Student: Which surface of the target, an I78 family peptidase inhibitor from Rhizobium, does this antibody Fv cover?

The target sequence is MQCRYCFDNAAKGPCNADAAQRLIGRPKPTDVEAMRITNSKTVRQIEPGQIVTHDFREDRVTIETDPASGRVVGARCG

The starting design is VH: EVQLVESGGGLVQPGGSLRLSCAASGFTFSTYGGHWVRQAPGKGLEWVASIIPRSGKIYYADSVKGRFTISADTSKNTAYLQMNSLRAEDTAVYYCARGLSTLFDQVYFDYWGQGTLVTVSS VL: DIQMTQSPSSLSASVGDRVTITCRASQSIGYLLAWYQQKPGKAPKLLIYSAFVLQSGVPSRFSGSRSGTDFTLTISSLQPEDFATYYCQQSDSSPLTFGQGTKVEIK

Tutor: It covers a helical patch around Gln21, loops around Ile24 and Pro48, and strands carrying Glu64 and Val73 through Arg76. Numbering is sequential along each chain; binder residues carry VH or VL, and all others are the target's. Every structure and binding change here is computed, with no confirmation by measurement.

Student: VH Tyr32 packs against Pro48, and VH Asp105 forms a salt bridge with Arg76. Does mutating VH tyrosine 32 to valine and VH aspartate 105 to serine hold the target more firmly?

Tutor: No, much less firmly, by prediction. No reliable pose emerges, but losing both an aromatic ring and a charge pair may explain it.

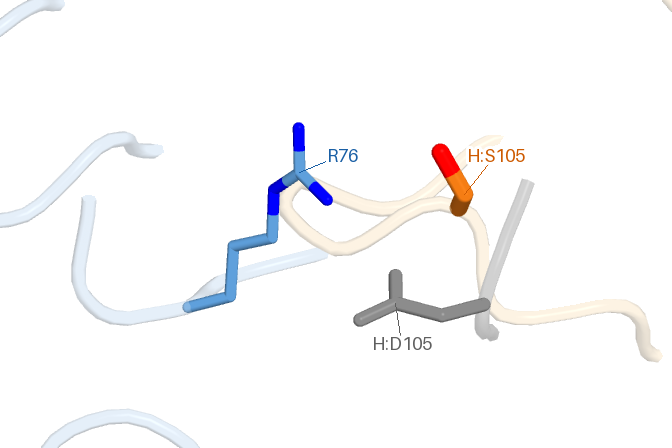
VH aspartate 105 to serine is overlaid on the earlier pose near Arg76, with the old side chain gray, the new orange and target residues blue. Dashes in these pictures mark polar contacts in a single prediction; the text counts only contacts that most of the models share.

Student: VH Thr31 also touches Pro48. How does VH threonine 31 to methionine, with VH tyrosine 32 to arginine, compare with the running best?

Tutor: Its predicted affinity falls short. VH Arg32 still meets Pro48, but VH Met31 only grazes Gly49, suggesting a looser fit against this loop.

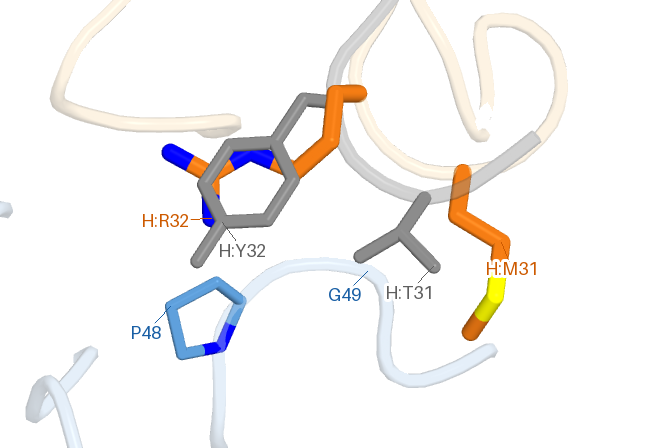
VH threonine 31 to methionine and VH tyrosine 32 to arginine are shown with Pro48 and Gly49.

Student: VH Ser101 hydrogen-bonds to Glu64 and touches Val73; VL Ser50 touches Ile24. Might VH serine 101 to tyrosine plus VL serine 50 to alanine bind more poorly?

Tutor: Yes, far poorer binding is expected, with no dependable pose. Tyrosine may be too bulky for the serine's place.

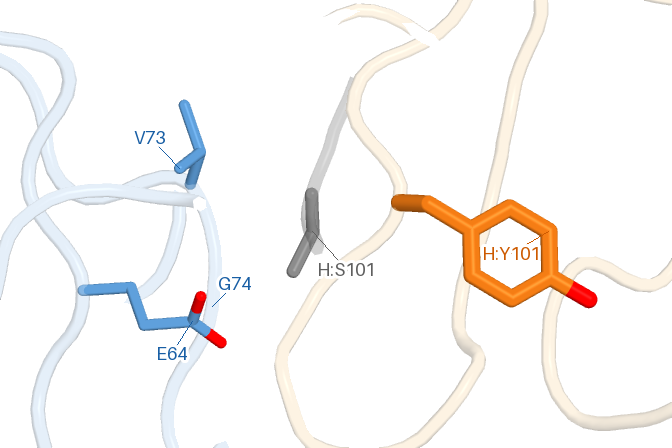
VH serine 101 to tyrosine is shown with Glu64, Val73 and Gly74.

Student: Is VH tyrosine 32 to methionine with VL tyrosine 49 to aspartate a stronger binder? Those rings rest on Pro48 and Ile24, respectively.

Tutor: No, it is predicted to be much weaker. Its placement is uncertain, though a charge probably suits greasy Ile24 badly.

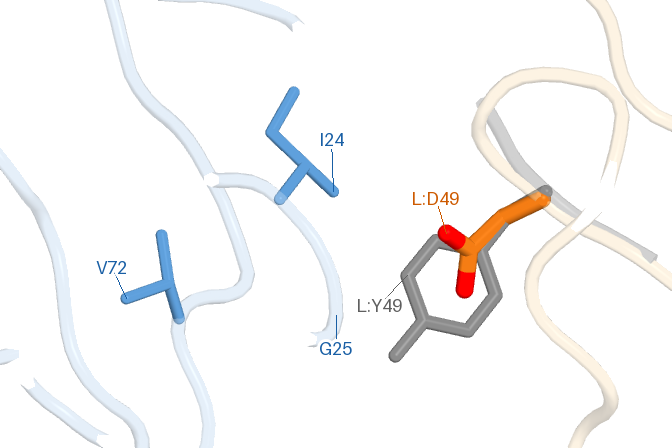
VL tyrosine 49 to aspartate is overlaid on the earlier pose near Ile24, Gly25 and Val72.

Student: Neither VH Ser55 nor VH Phe104 steadily touches the target. Do VH serine 55 to glycine and VH phenylalanine 104 to arginine tighten the hold?

Tutor: Yes, the predicted hold is firmer, making this the running best. VH Gly55 makes no lasting contact, while VH Arg104 and VH Leu103 now pack against Arg76. That packing may outweigh the repulsion between the arginines.

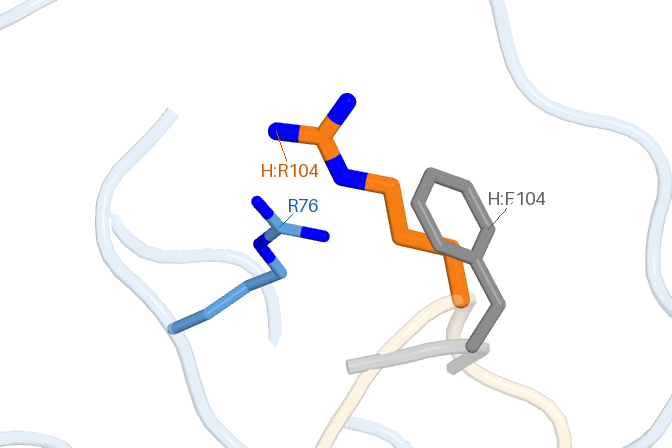
VH phenylalanine 104 to arginine is shown with Arg76.

Student: VH Thr102 touches Pro48 and hydrogen-bonds to Glu64 and the Gly49 backbone. VL Tyr31 covers Asp18, Gln21 and Arg22. How does VH threonine 102 to serine with VL tyrosine 31 to methionine compare?

Tutor: It falls far short in predicted affinity. VH Ser102 keeps the threonine's contacts, whereas VL Met31 misses Asp18, so the helix may prefer a broad ring.

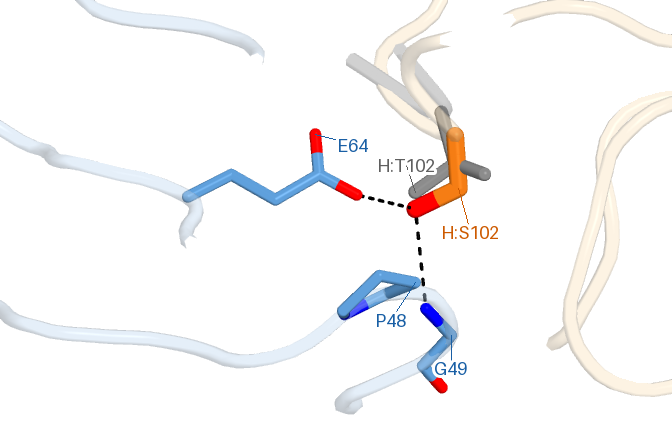
VH threonine 102 to serine is shown with Pro48, Gly49 and Glu64.

Student: VH Leu100 rests on Val73, and VH Ser101 bonds to Glu64. Might VH leucine 100 to arginine plus VH serine 101 to arginine bind more poorly?

Tutor: Yes, much poorer binding is expected, and no convincing pose forms. Long, charged neighbors may crowd this site despite Glu64's opposite charge.

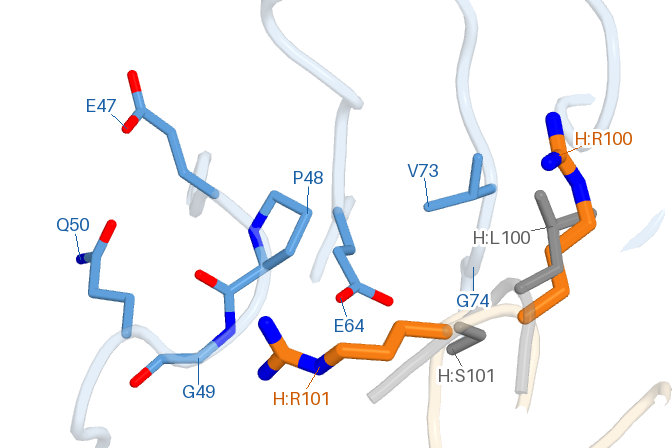
VH leucine 100 to arginine and VH serine 101 to arginine are overlaid on the earlier pose near Pro48, Glu64 and Val73.

Student: VH Arg54 now packs along Gly49 through Ile51, bonding to that loop's backbone. Is VH arginine 54 to lysine, with VH leucine 100 to tyrosine beside Val73, stronger?

Tutor: No, it is predicted to be far weaker, with an unresolved pose. Lysine offers fewer hydrogen-bond donors, and tyrosine adds bulk; either could matter.

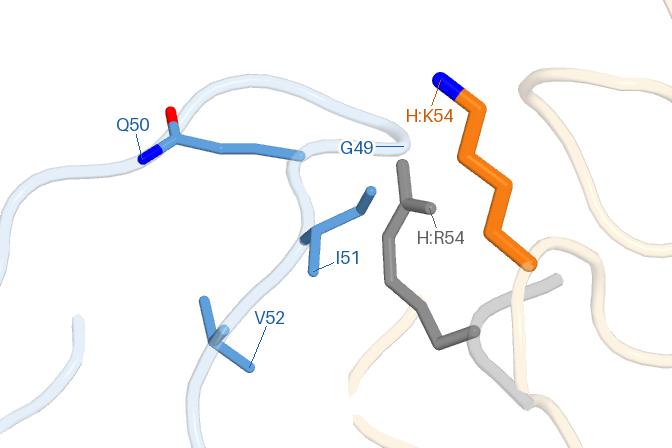
VH arginine 54 to lysine is overlaid on the earlier pose near Gly49, Gln50, Ile51 and Val52.

Student: Returning to the partners of Pro48 and Arg76, do VH tyrosine 32 to arginine and VH aspartate 105 to lysine grip more firmly?

Tutor: No, less firmly in the prediction. VH Arg32 keeps Pro48 and pairs with Asp66, but VH Lys105 loses Arg76, and a salt bridge between VL Arg66 and Asp18 disappears. The new pairing apparently cannot compensate.

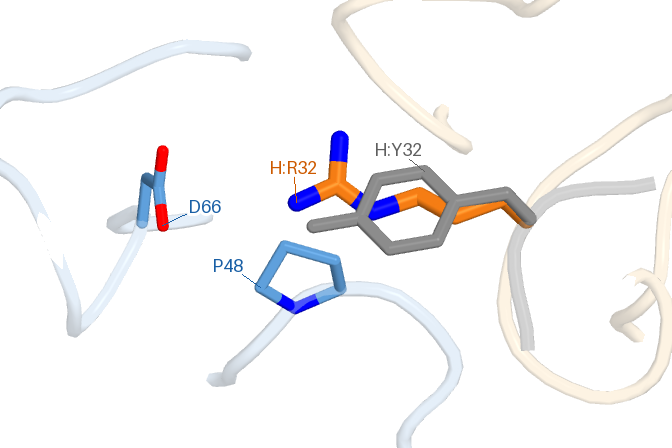
VH tyrosine 32 to arginine is shown with Pro48 and Asp66.

Student: VH Leu103 touches Glu64, Gly74 and Arg76, while VL Ser50 meets Ile24. How does VH leucine 103 to phenylalanine with VL serine 50 to threonine compare?

Tutor: It is predicted to outperform the running best, and replaces it. VH Phe103 additionally reaches Thr62 and Ala75, and VL Thr50 stays on Ile24. VH Arg54 gives up some loop packing and pairs with Glu64. The flat ring plausibly covers the strands more fully.

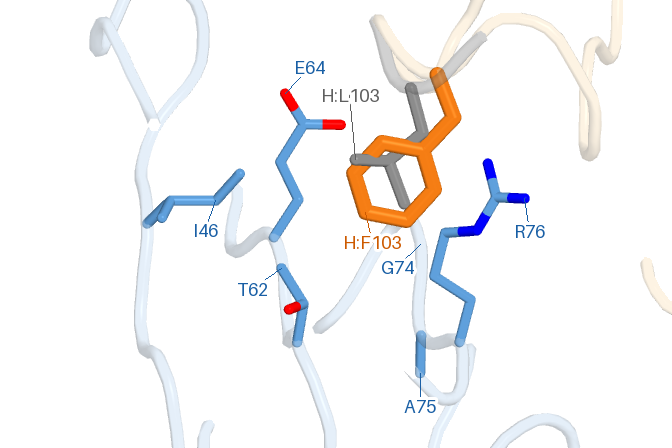
VH leucine 103 to phenylalanine is shown with Ile46, Thr62, Glu64, Gly74, Ala75 and Arg76.

Student: VH Gly99 and VL Asp92 lack steady target contacts. Might VH glycine 99 to alanine plus VL aspartate 92 to tyrosine bind more poorly?

Tutor: No; it is expected to bind better and becomes the running best. Neither new residue steadily touches the target, so contacts leave this unexplained.

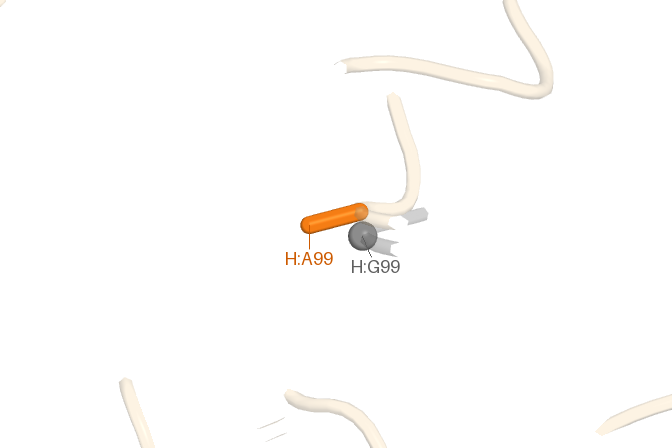
VH glycine 99 to alanine is shown, with no target residue near enough to draw.

Student: VH Gln106 hydrogen-bonds to the Ala75 backbone, and VL Thr50 touches Ile24. Is VH glutamine 106 to leucine with VL threonine 50 to serine stronger?

Tutor: No, predicted binding is much weaker. VH Leu106 packs against Ile24 and Gly74 but cannot make that bond, and VL Ser50 only brushes Ile24. Both losses may contribute.

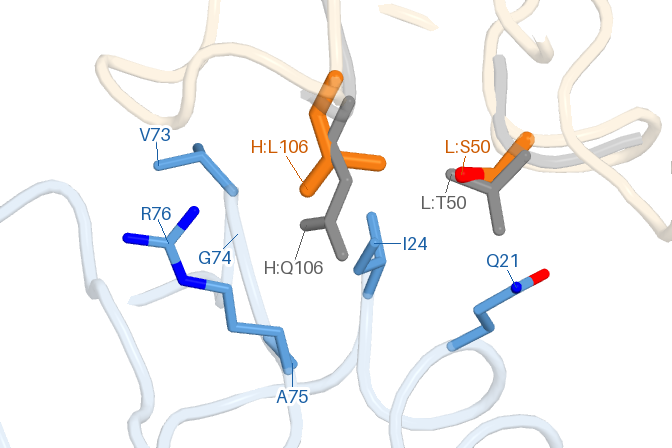
VH glutamine 106 to leucine and VL threonine 50 to serine are shown with Ile24, Gly74 and Ala75.

Student: VH Thr102 bonds to Glu64 through side chain and backbone; VL Tyr49 covers Ile24. Do VH threonine 102 to leucine and VL tyrosine 49 to phenylalanine hold more firmly?

Tutor: No, far less firmly, as modelled. VL Phe49 keeps Ile24 and adds Gly25, but VH Leu102 retains only the backbone bond, and VH Ser101 loses its bond too. Glu64 seems to want hydroxyl partners.

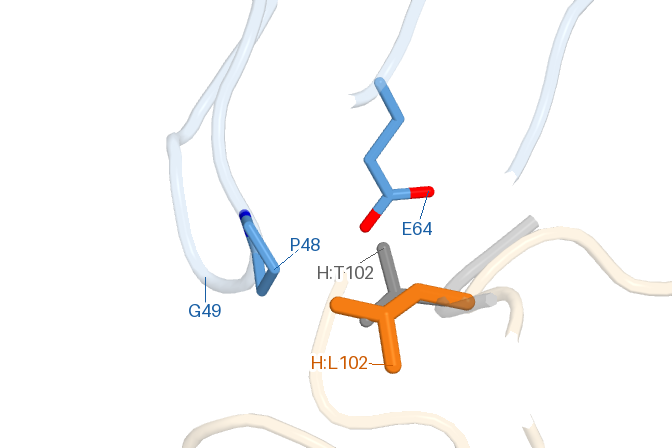
VH threonine 102 to leucine is shown with Pro48, Gly49 and Glu64.

Student: VH Asp105 pairs with Arg76, and VL Gly30 skims Asp18 and Gln21. How does VH aspartate 105 to glutamate with VL glycine 30 to glutamate compare?

Tutor: Its predicted affinity falls far short. VH Glu105 loses the salt bridge despite keeping the charge, so length probably matters. VL Glu30 bonds to Gln21 but sits near the like-charged Asp18.

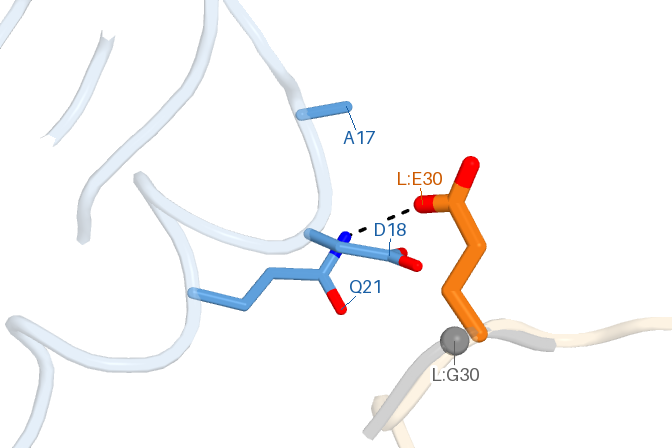
VL glycine 30 to glutamate is shown with Ala17, Asp18 and Gln21.

Student: Might VH tyrosine 32 to tryptophan at Pro48, plus VH leucine 100 to glycine at Val73, bind more poorly?

Tutor: Yes, much poorer binding is expected, without a trustworthy pose. Glycine removes the side chain covering Val73, and tryptophan may be oversized.

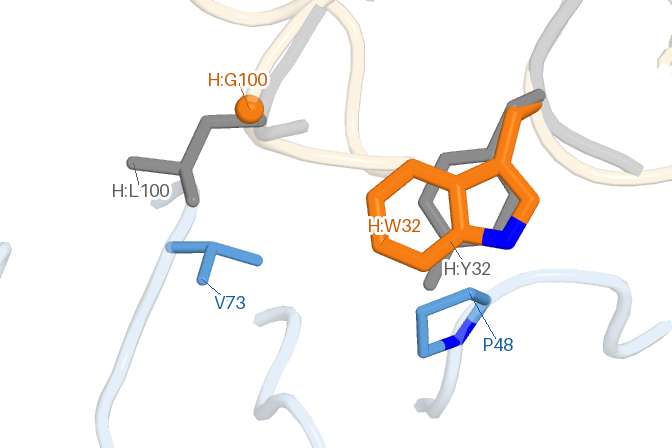
VH tyrosine 32 to tryptophan and VH leucine 100 to glycine are overlaid on the earlier pose near Pro48 and Val73.

Student: Is VH threonine 102 to proline with VH glutamine 106 to serine stronger? The originals bond to Glu64 and Ala75, respectively.

Tutor: No, it is predicted to be far weaker and finds no settled pose. Proline has neither a hydroxyl nor a backbone NH for Glu64, and serine may not reach Ala75.

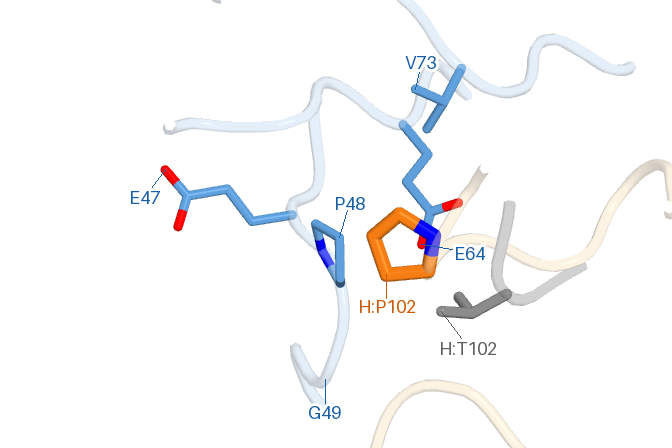
VH threonine 102 to proline is overlaid on the earlier pose near Pro48, Gly49 and Glu64.

Student: VH Thr31 touches Pro48 and Gly49, and VH Tyr32 touches Pro48. Do VH threonine 31 to arginine and VH tyrosine 32 to valine grip more firmly?

Tutor: No, the computed grip is much looser. VH Arg31 merely skims the loop and VH Val32 loses contact, probably leaving Pro48 poorly covered.

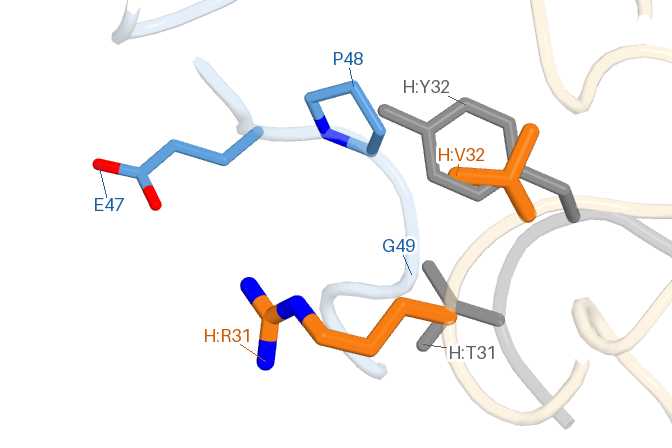
VH threonine 31 to arginine and VH tyrosine 32 to valine are shown with Glu47, Pro48 and Gly49.

Student: Which design is best overall?

Tutor: The one carrying VH Gly55, VH Ala99, VH Phe103, VH Arg104, VL Thr50 and VL Tyr92. It has a confidently modelled interface and is predicted to bind far better than the start.

Its sequence is VH: EVQLVESGGGLVQPGGSLRLSCAASGFTFSTYGGHWVRQAPGKGLEWVASIIPRGGKIYYADSVKGRFTISADTSKNTAYLQMNSLRAEDTAVYYCARALSTFRDQVYFDYWGQGTLVTVSS VL: DIQMTQSPSSLSASVGDRVTITCRASQSIGYLLAWYQQKPGKAPKLLIYTAFVLQSGVPSRFSGSRSGTDFTLTISSLQPEDFATYYCQQSYSSPLTFGQGTKVEIK

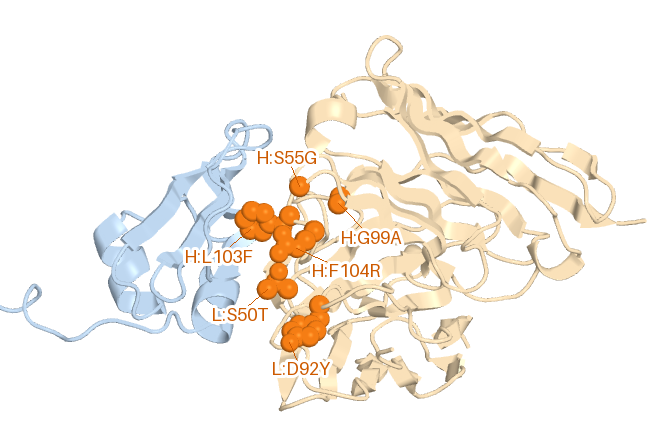
The final complex shows the target in pale blue, the binder in pale orange and the changed side chains as orange spheres.

Student: What does this target want from a binder?

Tutor: Mutations come in pairs here, so individual roles are inferences. On the strands, the predictions favor small hydroxyl residues at VH 101 and VH 102 and arginine at VH 54 around Glu64, leucine at VH 100 on Val73, and an aromatic ring at VH 103. They also favor aspartate at VH 105 for Arg76 and glutamine at VH 106 for the Ala75 backbone.

Around the edges, they favor VH Thr31 and VH Tyr32 on Pro48, VL Tyr31 on the helix, and VL Tyr49 and VL Thr50 on Ile24. They argue against bulk at VH 101, removing Glu64's hydrogen-bond partners, acidic side chains beside Asp18 or Ile24, and assuming that residues of equal charge are interchangeable.